# Minibinder designs against MabA

The target is MabA, the 3-oxoacyl-[acyl-carrier-protein] reductase of Mycobacterium.

Target sequence: MGRYVHIGSATAKEPTGSIHHVVANATRPSTIGLLKTVADEYSRYGISVNTVAPGWIETDNAIDYVKNHVGLHTDEQRREFMLNDARVPAGRMGKPAEIASLVVYLCSEHAGYMTGNWIEVDGGLHRSAF

Starting binder: SLVDELIKIVDAFFDFVSKSKDAKTVEKEKKKLEKKLKSAGEFSVGVELGPDGSADLNIFLSPENQN

Predicted structure:
């Protein structure tokens, strides 16, 4: 049984309003439809196709941004920023391992009934109910 | 193990994403990432770049490599 996992961007489903993203907003949403069609066509060959959409992920650059660009020096300030400005209900960034664990599951023998999915791992950042 | 390889792939991808700032830097860092992922053995791995500097990761485990 085959497994195809795409790690995309939340902005493919919920675009930003920035003028600098005009080309991305025109092209990235099409990947959702493309991957859905690929999932439908490949299921008979035992190949599942799923997308993981990360939110804010704790990388060195993301940490540096909140500390040095935004100027957040305490855990409380960083939590308030995540809750109120970034609007992440979990009040924190996710870790790369929290994305990797879903990828590991999606590639396992137990995930074969999951195909054509868009799955946020984003601490509740997305606004859509589904 | 396949689990350890997947974790390594995802970690390397997010490290690449954190370093990517412009088109020239992104191309150099993409080549470094591709070298790191060369030892991914069981997985076919691709990185696609968006016009806004974003990147997507694609991981494929073929049916013959699951056993």
């Amino acid at each position: 049984m085959g497994r195809y996992v795409h790690i995309g961007s939340a902005t493919a489903k919920e675009p930003t309003g920035s003028i600098h993203h005009v080309v991305a907003n025109a092209t990235r949403p099409s990947t959702i439809g493309l991957l859905k069609t690929v999932a439908d066509e490949y299921s008979r060959y035992g190949i599942s196709v799923n997308t993981v959409a990360p939110g804010w992920i704790e990388t060195d650059n993301a940490i540096d941004y909140v500390k040095n660009h935004v100027g957040l020096h305490t855990d409380e300030q960083r939590r308030e920023f995540m809750l109120n400005d970034a609007r992440v209900p979990a009040g924190r960034m996710g870790k790369p391992a929290e994305i990797a664990s879903l990828v590991v599951y999606l590639c396992s023998e137990h995930a074969g009934y999951m195909t054509g999915n868009w799955i946020e791992v984003d601490g509740g950042l997305h606004r859509s109910a589904f | 193990s396949l689990v350890d390889e997947l974790i390594k792939i995802v970690d390397a991808f997010f490290d690449f994403v954190s370093k990517s700032k412009d088109a020239k830097t992104v191309e150099k860092e993409k080549k470094k990432l591709e070298k790191k992922l060369k030892s991914a053995g069981e997985f076919s791995v691709g990185v696609e770049l968006g016009p806004d500097g974003s990147a997507d990761l694609n991981i494929f485990l073929s049916p013959e490599n699951q056993n």

All structures and binding changes here are computational predictions, not observations.

## Step 1: F13H, D52L, I59W, L61F

The predicted verdict is strongly detrimental, and the starting design remains the incumbent. No reliable pose emerges. In the incumbent, binder Ile59 and Leu61 pair through their backbones with target Val5 and Arg3, and bulkier side chains may disturb that pairing. Binder Leu52 also cannot reproduce the aspartate's salt bridge to target Arg28.

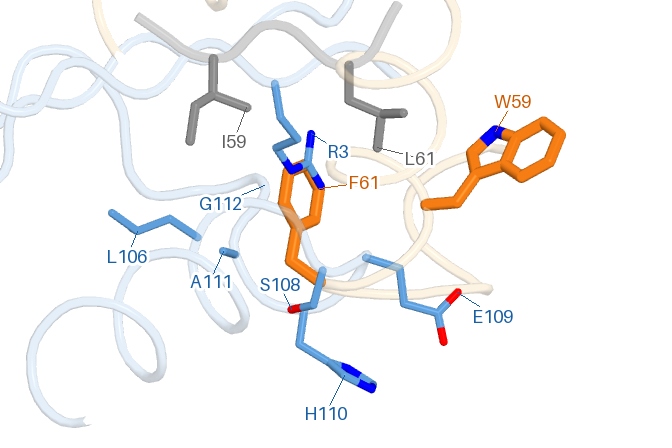
I59W and L61F overlaid on the incumbent's pose near target Arg3, Leu106 and Glu109, with old side chains gray, new ones orange and target residues blue. In every panel, a dashed line is a polar contact in that particular model; the description keeps to bonds found in a majority of the models.

## Step 2: L6A, F13W, S18G, Q66V

One would expect this variant to bind much more weakly. Binder Leu6 rests against target Val103, Val104 and Cys107, whereas alanine reaches only Ala100, probably leaving that hydrophobic patch underfilled. Binder Gly18 only grazes target Asn61, and binder Val66 trades a hydrogen bond to target Met1 for contact with Arg3, Ser108 and Glu109.

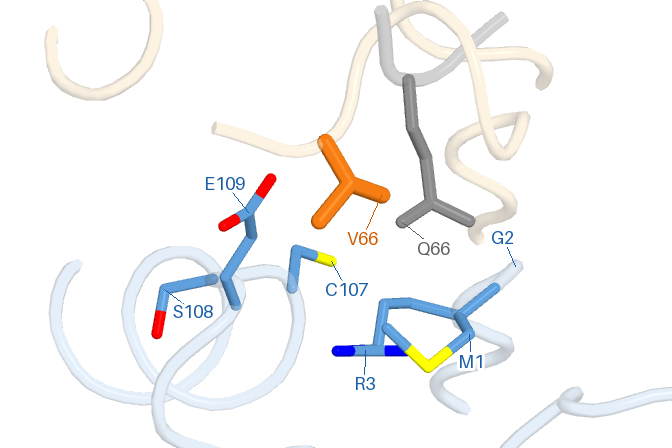
Q66V near target Met1, Arg3, Ser108 and Glu109.

## Step 3: L6F, V10I, D52Q, L61I

Predicted affinity is lower. The pose shifts, and binder Gln52 loses the aspartate's contacts with target His21, Ala24 and Arg28. Binder Phe6 and Ile10 still meet the target's helix but release Cys107 and Val103 respectively, suggesting that extra bulk reseats the binder.

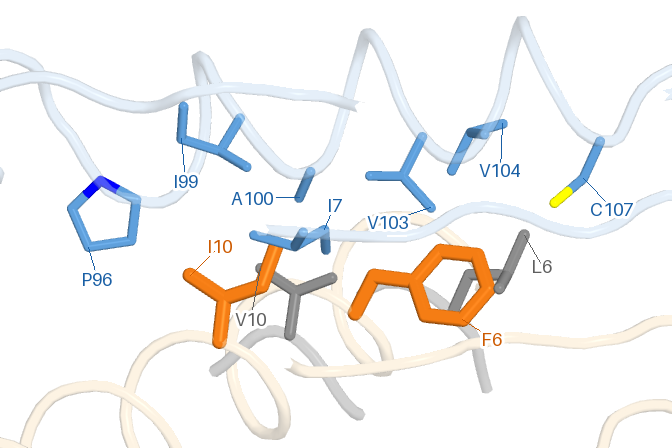
V10I and L6F against target Ile99, Ala100, Val103 and Val104.

## Step 4: L6Y, F14N, L57I, I59W

This set is judged strongly detrimental to modelled binding, with no dependable pose. In the incumbent, binder Phe14 covers target Pro54, Ile57, Thr59, Pro96 and Ile99. A small, polar asparagine seems a poor substitute on that largely nonpolar surface, though any of the four changes could contribute.

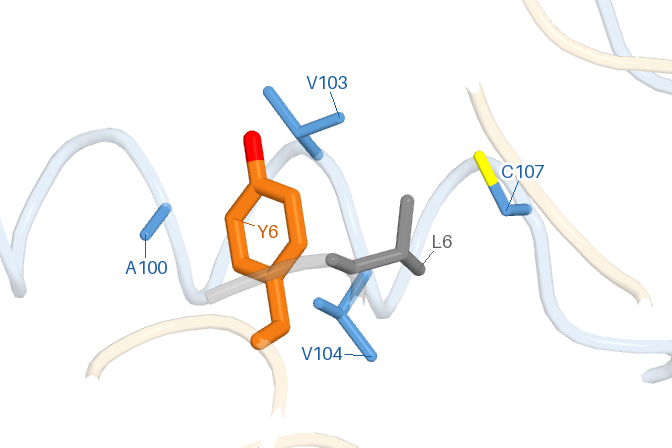
L6Y beside target Ala100, Val103, Val104 and Cys107.

## Step 5: V3N, F14K, D56T, I59W

Binding is expected to be far weaker, and the pose is again uncertain. Lysine brings charge to binder Phe14's hydrophobic seat, while the aspartate that hydrogen-bonds to target His6 is replaced. I59W has now appeared in three unresolved complexes, but never alone.

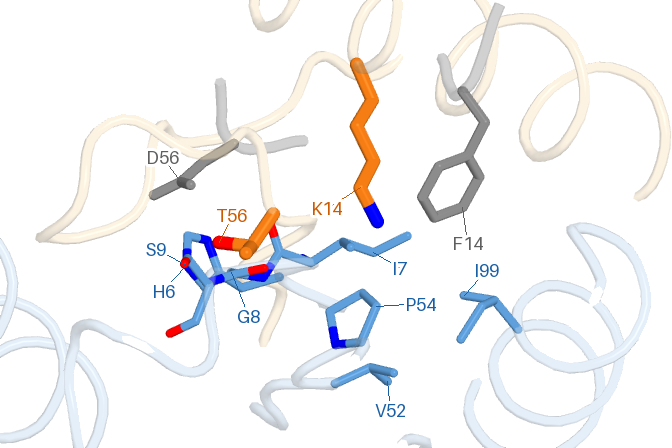
F14K and D56T overlaid on the incumbent's pose near target His6, Ile7, Pro54 and Ile99.

## Step 6: V3T, V10I, S18T, P51F

Computed affinity falls. Binder Ile10 again exchanges target Val103 for Pro96, and binder Phe14 loses target Pro96 and Ile99, so the larger residue may displace its neighbor. Binder Phe51 only brushes target Val23, where proline sits against both Val23 and Ala24.

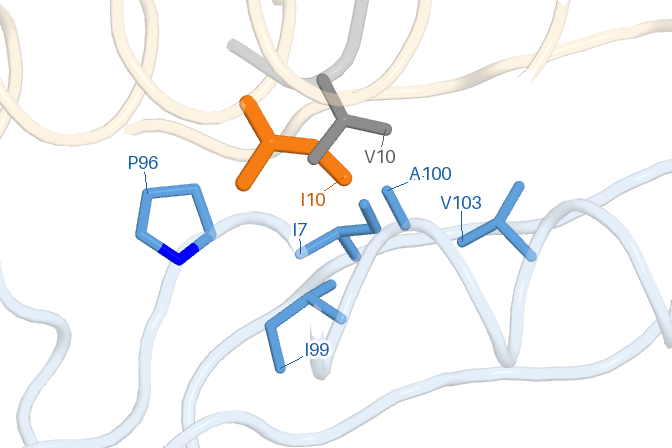
V10I among target Pro96, Ile99, Ala100 and Val103.

## Step 7: V3A, I7R, S20A, S54T

The predicted verdict is beneficial, and this variant becomes the incumbent. Binder Ala3 keeps its contact with target Val104, binder Arg7 and Thr54 touch the target only lightly, and binder Ala20 makes no lasting contact. Binder Ser18 gains a hydrogen bond to the backbone of target Asn61, but the contacts do not clearly explain the gain.

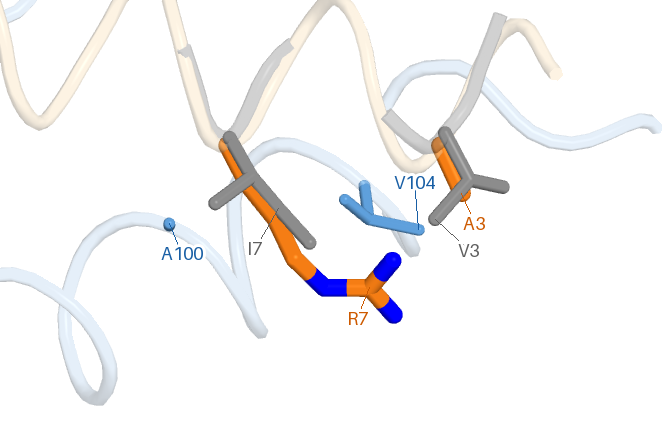
I7R and V3A beside target Ala100 and Val104.

## Step 8: L6M, P51W, L57S, P63L

One would expect much weaker binding than the new incumbent's, and the variant has no trustworthy pose. Serine removes the nonpolar side chain that binder Leu57 lays on target Ile7. Replacing both prolines may also loosen the binder at its contacts with target Val23 and Met1.

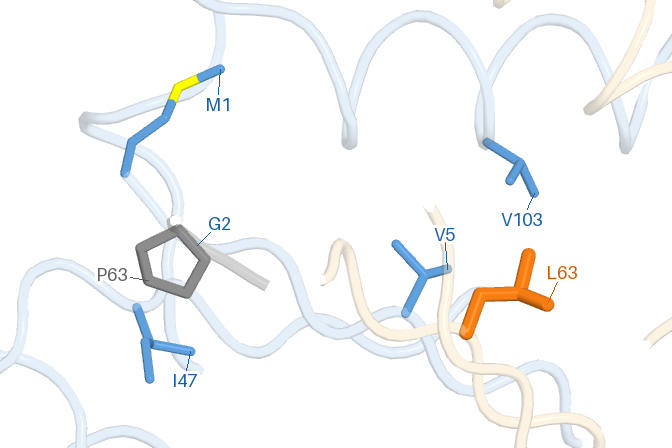
P63L overlaid on the incumbent's pose near target Met1, Gly2 and Ile47.

## Step 9: A3Y, D11L, P63Q, Q66F

Modelled affinity is lower, despite some new contacts. Binder Leu11 settles on target Pro96, and binder Gln63 forms a backbone hydrogen bond with target Met1. Binder Phe66 leaves that methionine for target Arg3 and Glu109, and binder Leu6 loses target Val103. The cause of the decline is unclear.

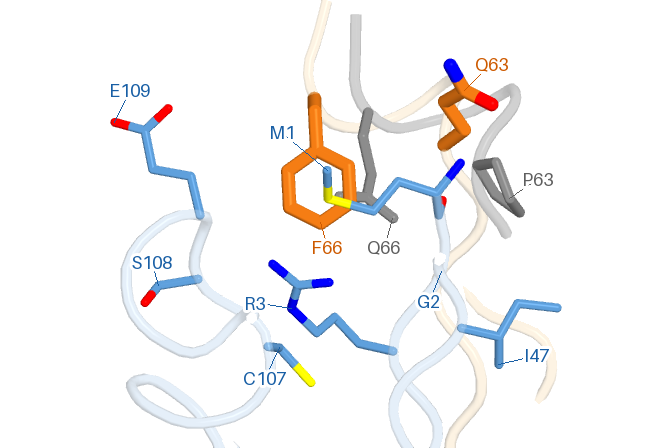
P63Q and Q66F near target Met1, Arg3 and Glu109.

## Step 10: A3S, V10L, D56R, L61F

These changes are predicted to be strongly detrimental. Binder Asp56 hydrogen-bonds to target His6 and forms a salt bridge with Arg28; arginine loses both, plausibly through charge repulsion. The pose shifts, and binder Leu10 gives up target Val103, as isoleucine does.

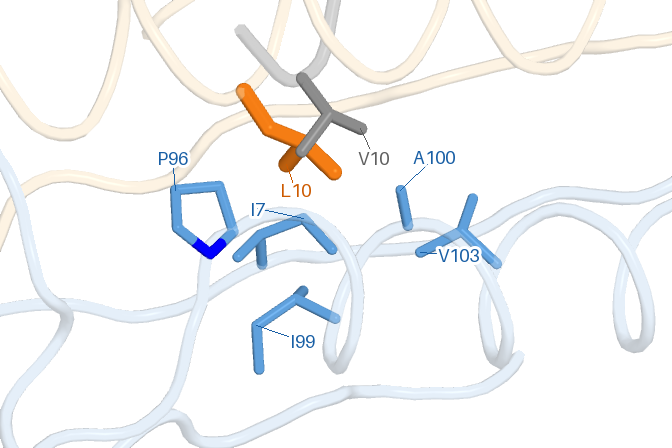
V10L among target Ile7, Ile99, Ala100 and Val103.

## Step 11: F14M, S18G, L57M, P63L

This variant should bind more weakly, according to the prediction. Binder Met14 retains only target Ile57 from the ring's broad footprint, suggesting that hydrophobicity alone is insufficient here. Binder Met57 preserves the contacts with target Ile7, while binder Gly18 keeps a backbone hydrogen bond to target Asn61 but leaves Thr59.

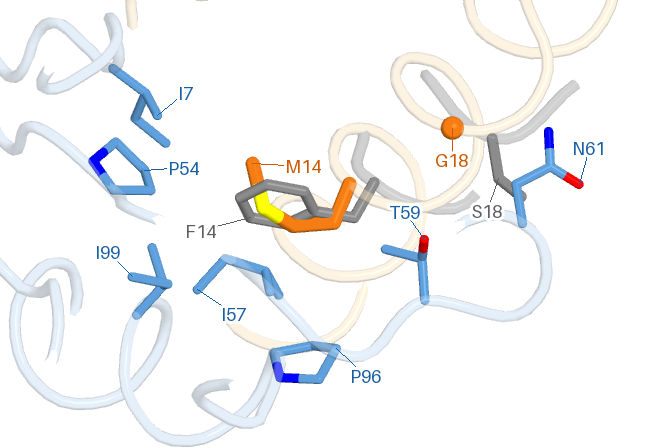
F14M and S18G near target Ile57, Thr59, Asn61 and Pro96.

## Step 12: V10Y, S18Y, D52Y, P63I

Predicted affinity is far lower, and no convincing pose is found. Tyrosine is probably too large for binder Val10's place against target Ile99, Ala100 and Val103, though three other interface positions change with it.

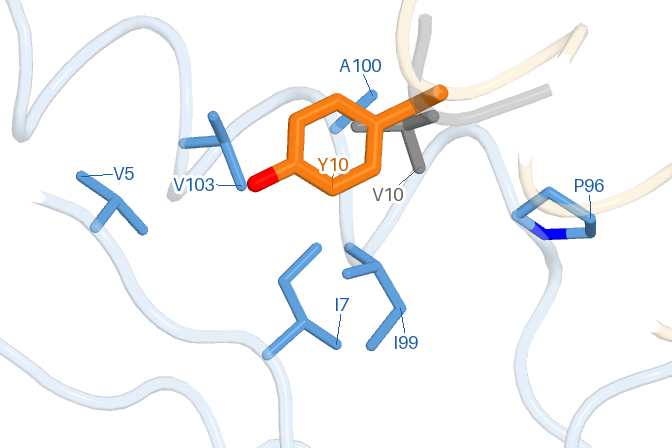
V10Y overlaid on the incumbent's pose near target Ile99, Ala100 and Val103.

## Step 13: D52S, N58L, L61E, Q66Y

The computed verdict is strongly detrimental. Binder Ser52 and Tyr66 make no persistent target contact, and binder Leu58 cannot form asparagine's hydrogen bond to target Tyr4. Binder Glu61 keeps its backbone pairing with target Arg3, but may place a charge where a nonpolar residue fits better.

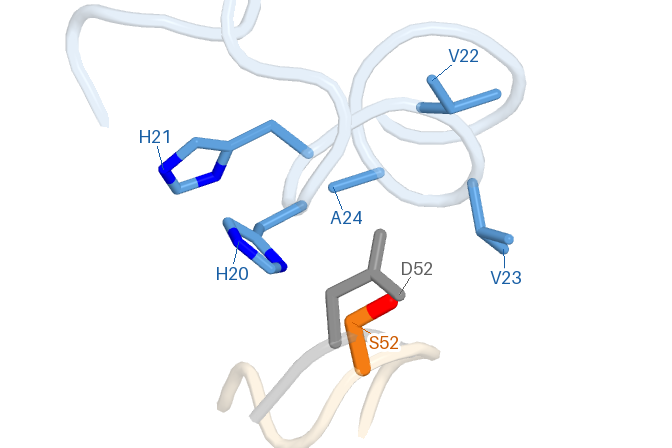
D52S beside target His21, Val22, Val23 and Ala24.

## Step 14: D11M, F14Y, S18G, D52E

One would expect tighter binding, and this variant becomes the incumbent. Binder Glu52 hydrogen-bonds to the backbone of target Val22, Val23 and Ala24; its extra length apparently lets the carboxylate cap the start of that helix. Binder Met11 rests on target Pro96, Tyr14 preserves most of the ring's contacts, and Gly18 pairs backbone to backbone with target Asn61. S18G also appears in two losing variants, and no single change can take the credit.

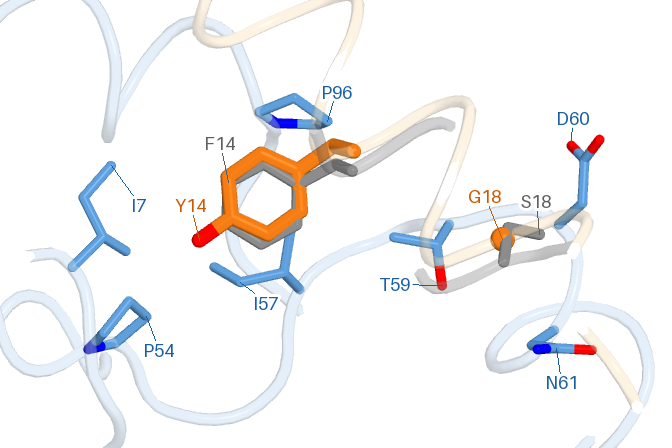
F14Y and S18G near target Ile57, Thr59, Asn61 and Pro96.

## Step 15: L6Q, G18D, E52D, F60L

Modelled affinity drops sharply. The shorter binder Asp52 loses the hydrogen bonds to the target's backbone, and binder Asp18 gains contacts but sits close to the like charge of target Asp60. Binder Leu60 keeps target Tyr4 while losing Arg3 and Ile47, and binder Gln6 puts a polar group on a hydrophobic patch.

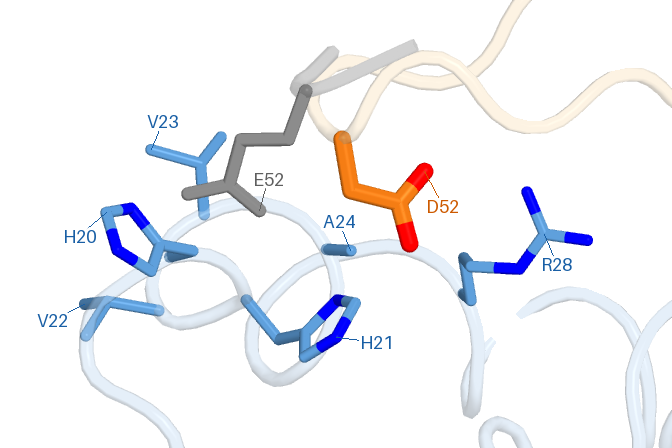
E52D near target His21, Val22, Val23 and Ala24.

## Step 16: K21T, P51F, E52Y, P63D

The prediction is detrimental, so the incumbent stands. Binder Tyr52 contacts target His20 in place of the glutamate's backbone hydrogen bonds. Binder Phe51 loses target Ala24, while binder Thr21 and Asp63 only skim target Asn61 and Met1 respectively.

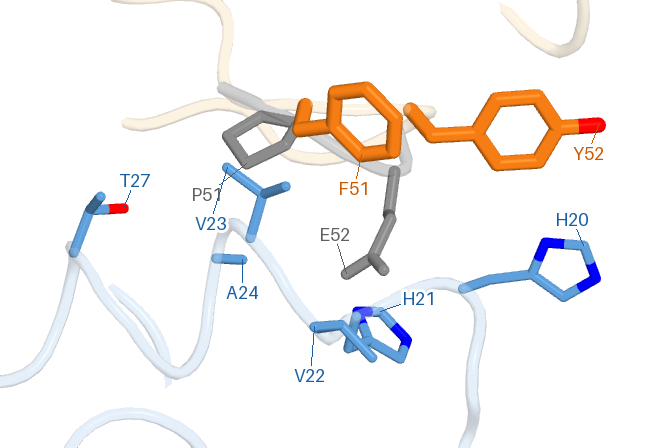
E52Y and P51F near target His20, Val23 and Ala24.

## What the predictions favor

The best design is that of step 14, carrying V3A, I7R, D11M, F14Y, S18G, S20A, D52E and S54T. It is predicted to bind far better than the start, and its modelled interface is confident.

Final binder: SLADELRKIVMAFYDFVGKAKDAKTVEKEKKKLEKKLKSAGEFSVGVELGPEGTADLNIFLSPENQN

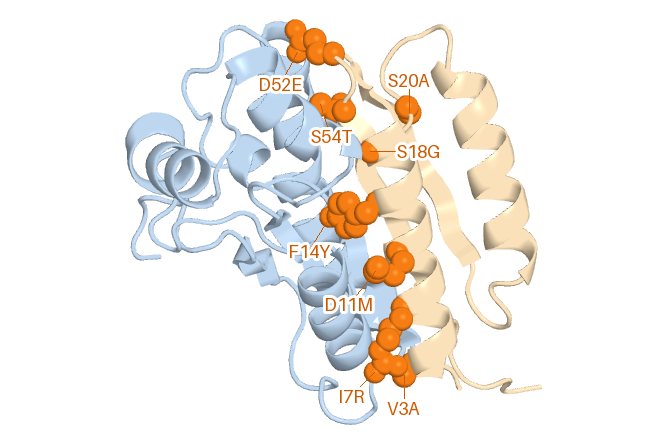
The final complex, with the target pale blue, the binder pale orange and side chains that differ from the start as orange spheres.

Every step combines changes, so preferences at single positions are inferences.

The predictions favor a binder strand whose Leu57, Ile59 and Leu61 pair through their backbones with target Ile7, Val5 and Arg3. Between them, binder Asp56 supplies an acid for target His6 and Arg28, Asn58 a hydrogen bond to Tyr4, and Phe60 a ring against Arg3, Tyr4 and Ile47.

On the binder's helix, they favor closely fitted nonpolar residues: Leu6 against target Val104 and Cys107, Val10 against Ile99, Ala100 and Val103, and an aromatic ring at 14 across Ile57, Thr59, Pro96 and Ile99. Binder Met11 and a small residue at 18 fit beside target Pro96 and Asn61 respectively. At the edges, they favor keeping binder Pro51 and Pro63, with Glu52 reaching the backbone of target Val22 to Ala24.

The changes to avoid, on these predictions, are extra bulk at binder positions 10, 51 and 59, polar substitutions at 6, loss of the ring at 14, a positive charge at 56, an acid at 18 and loss of the carboxylate at 52.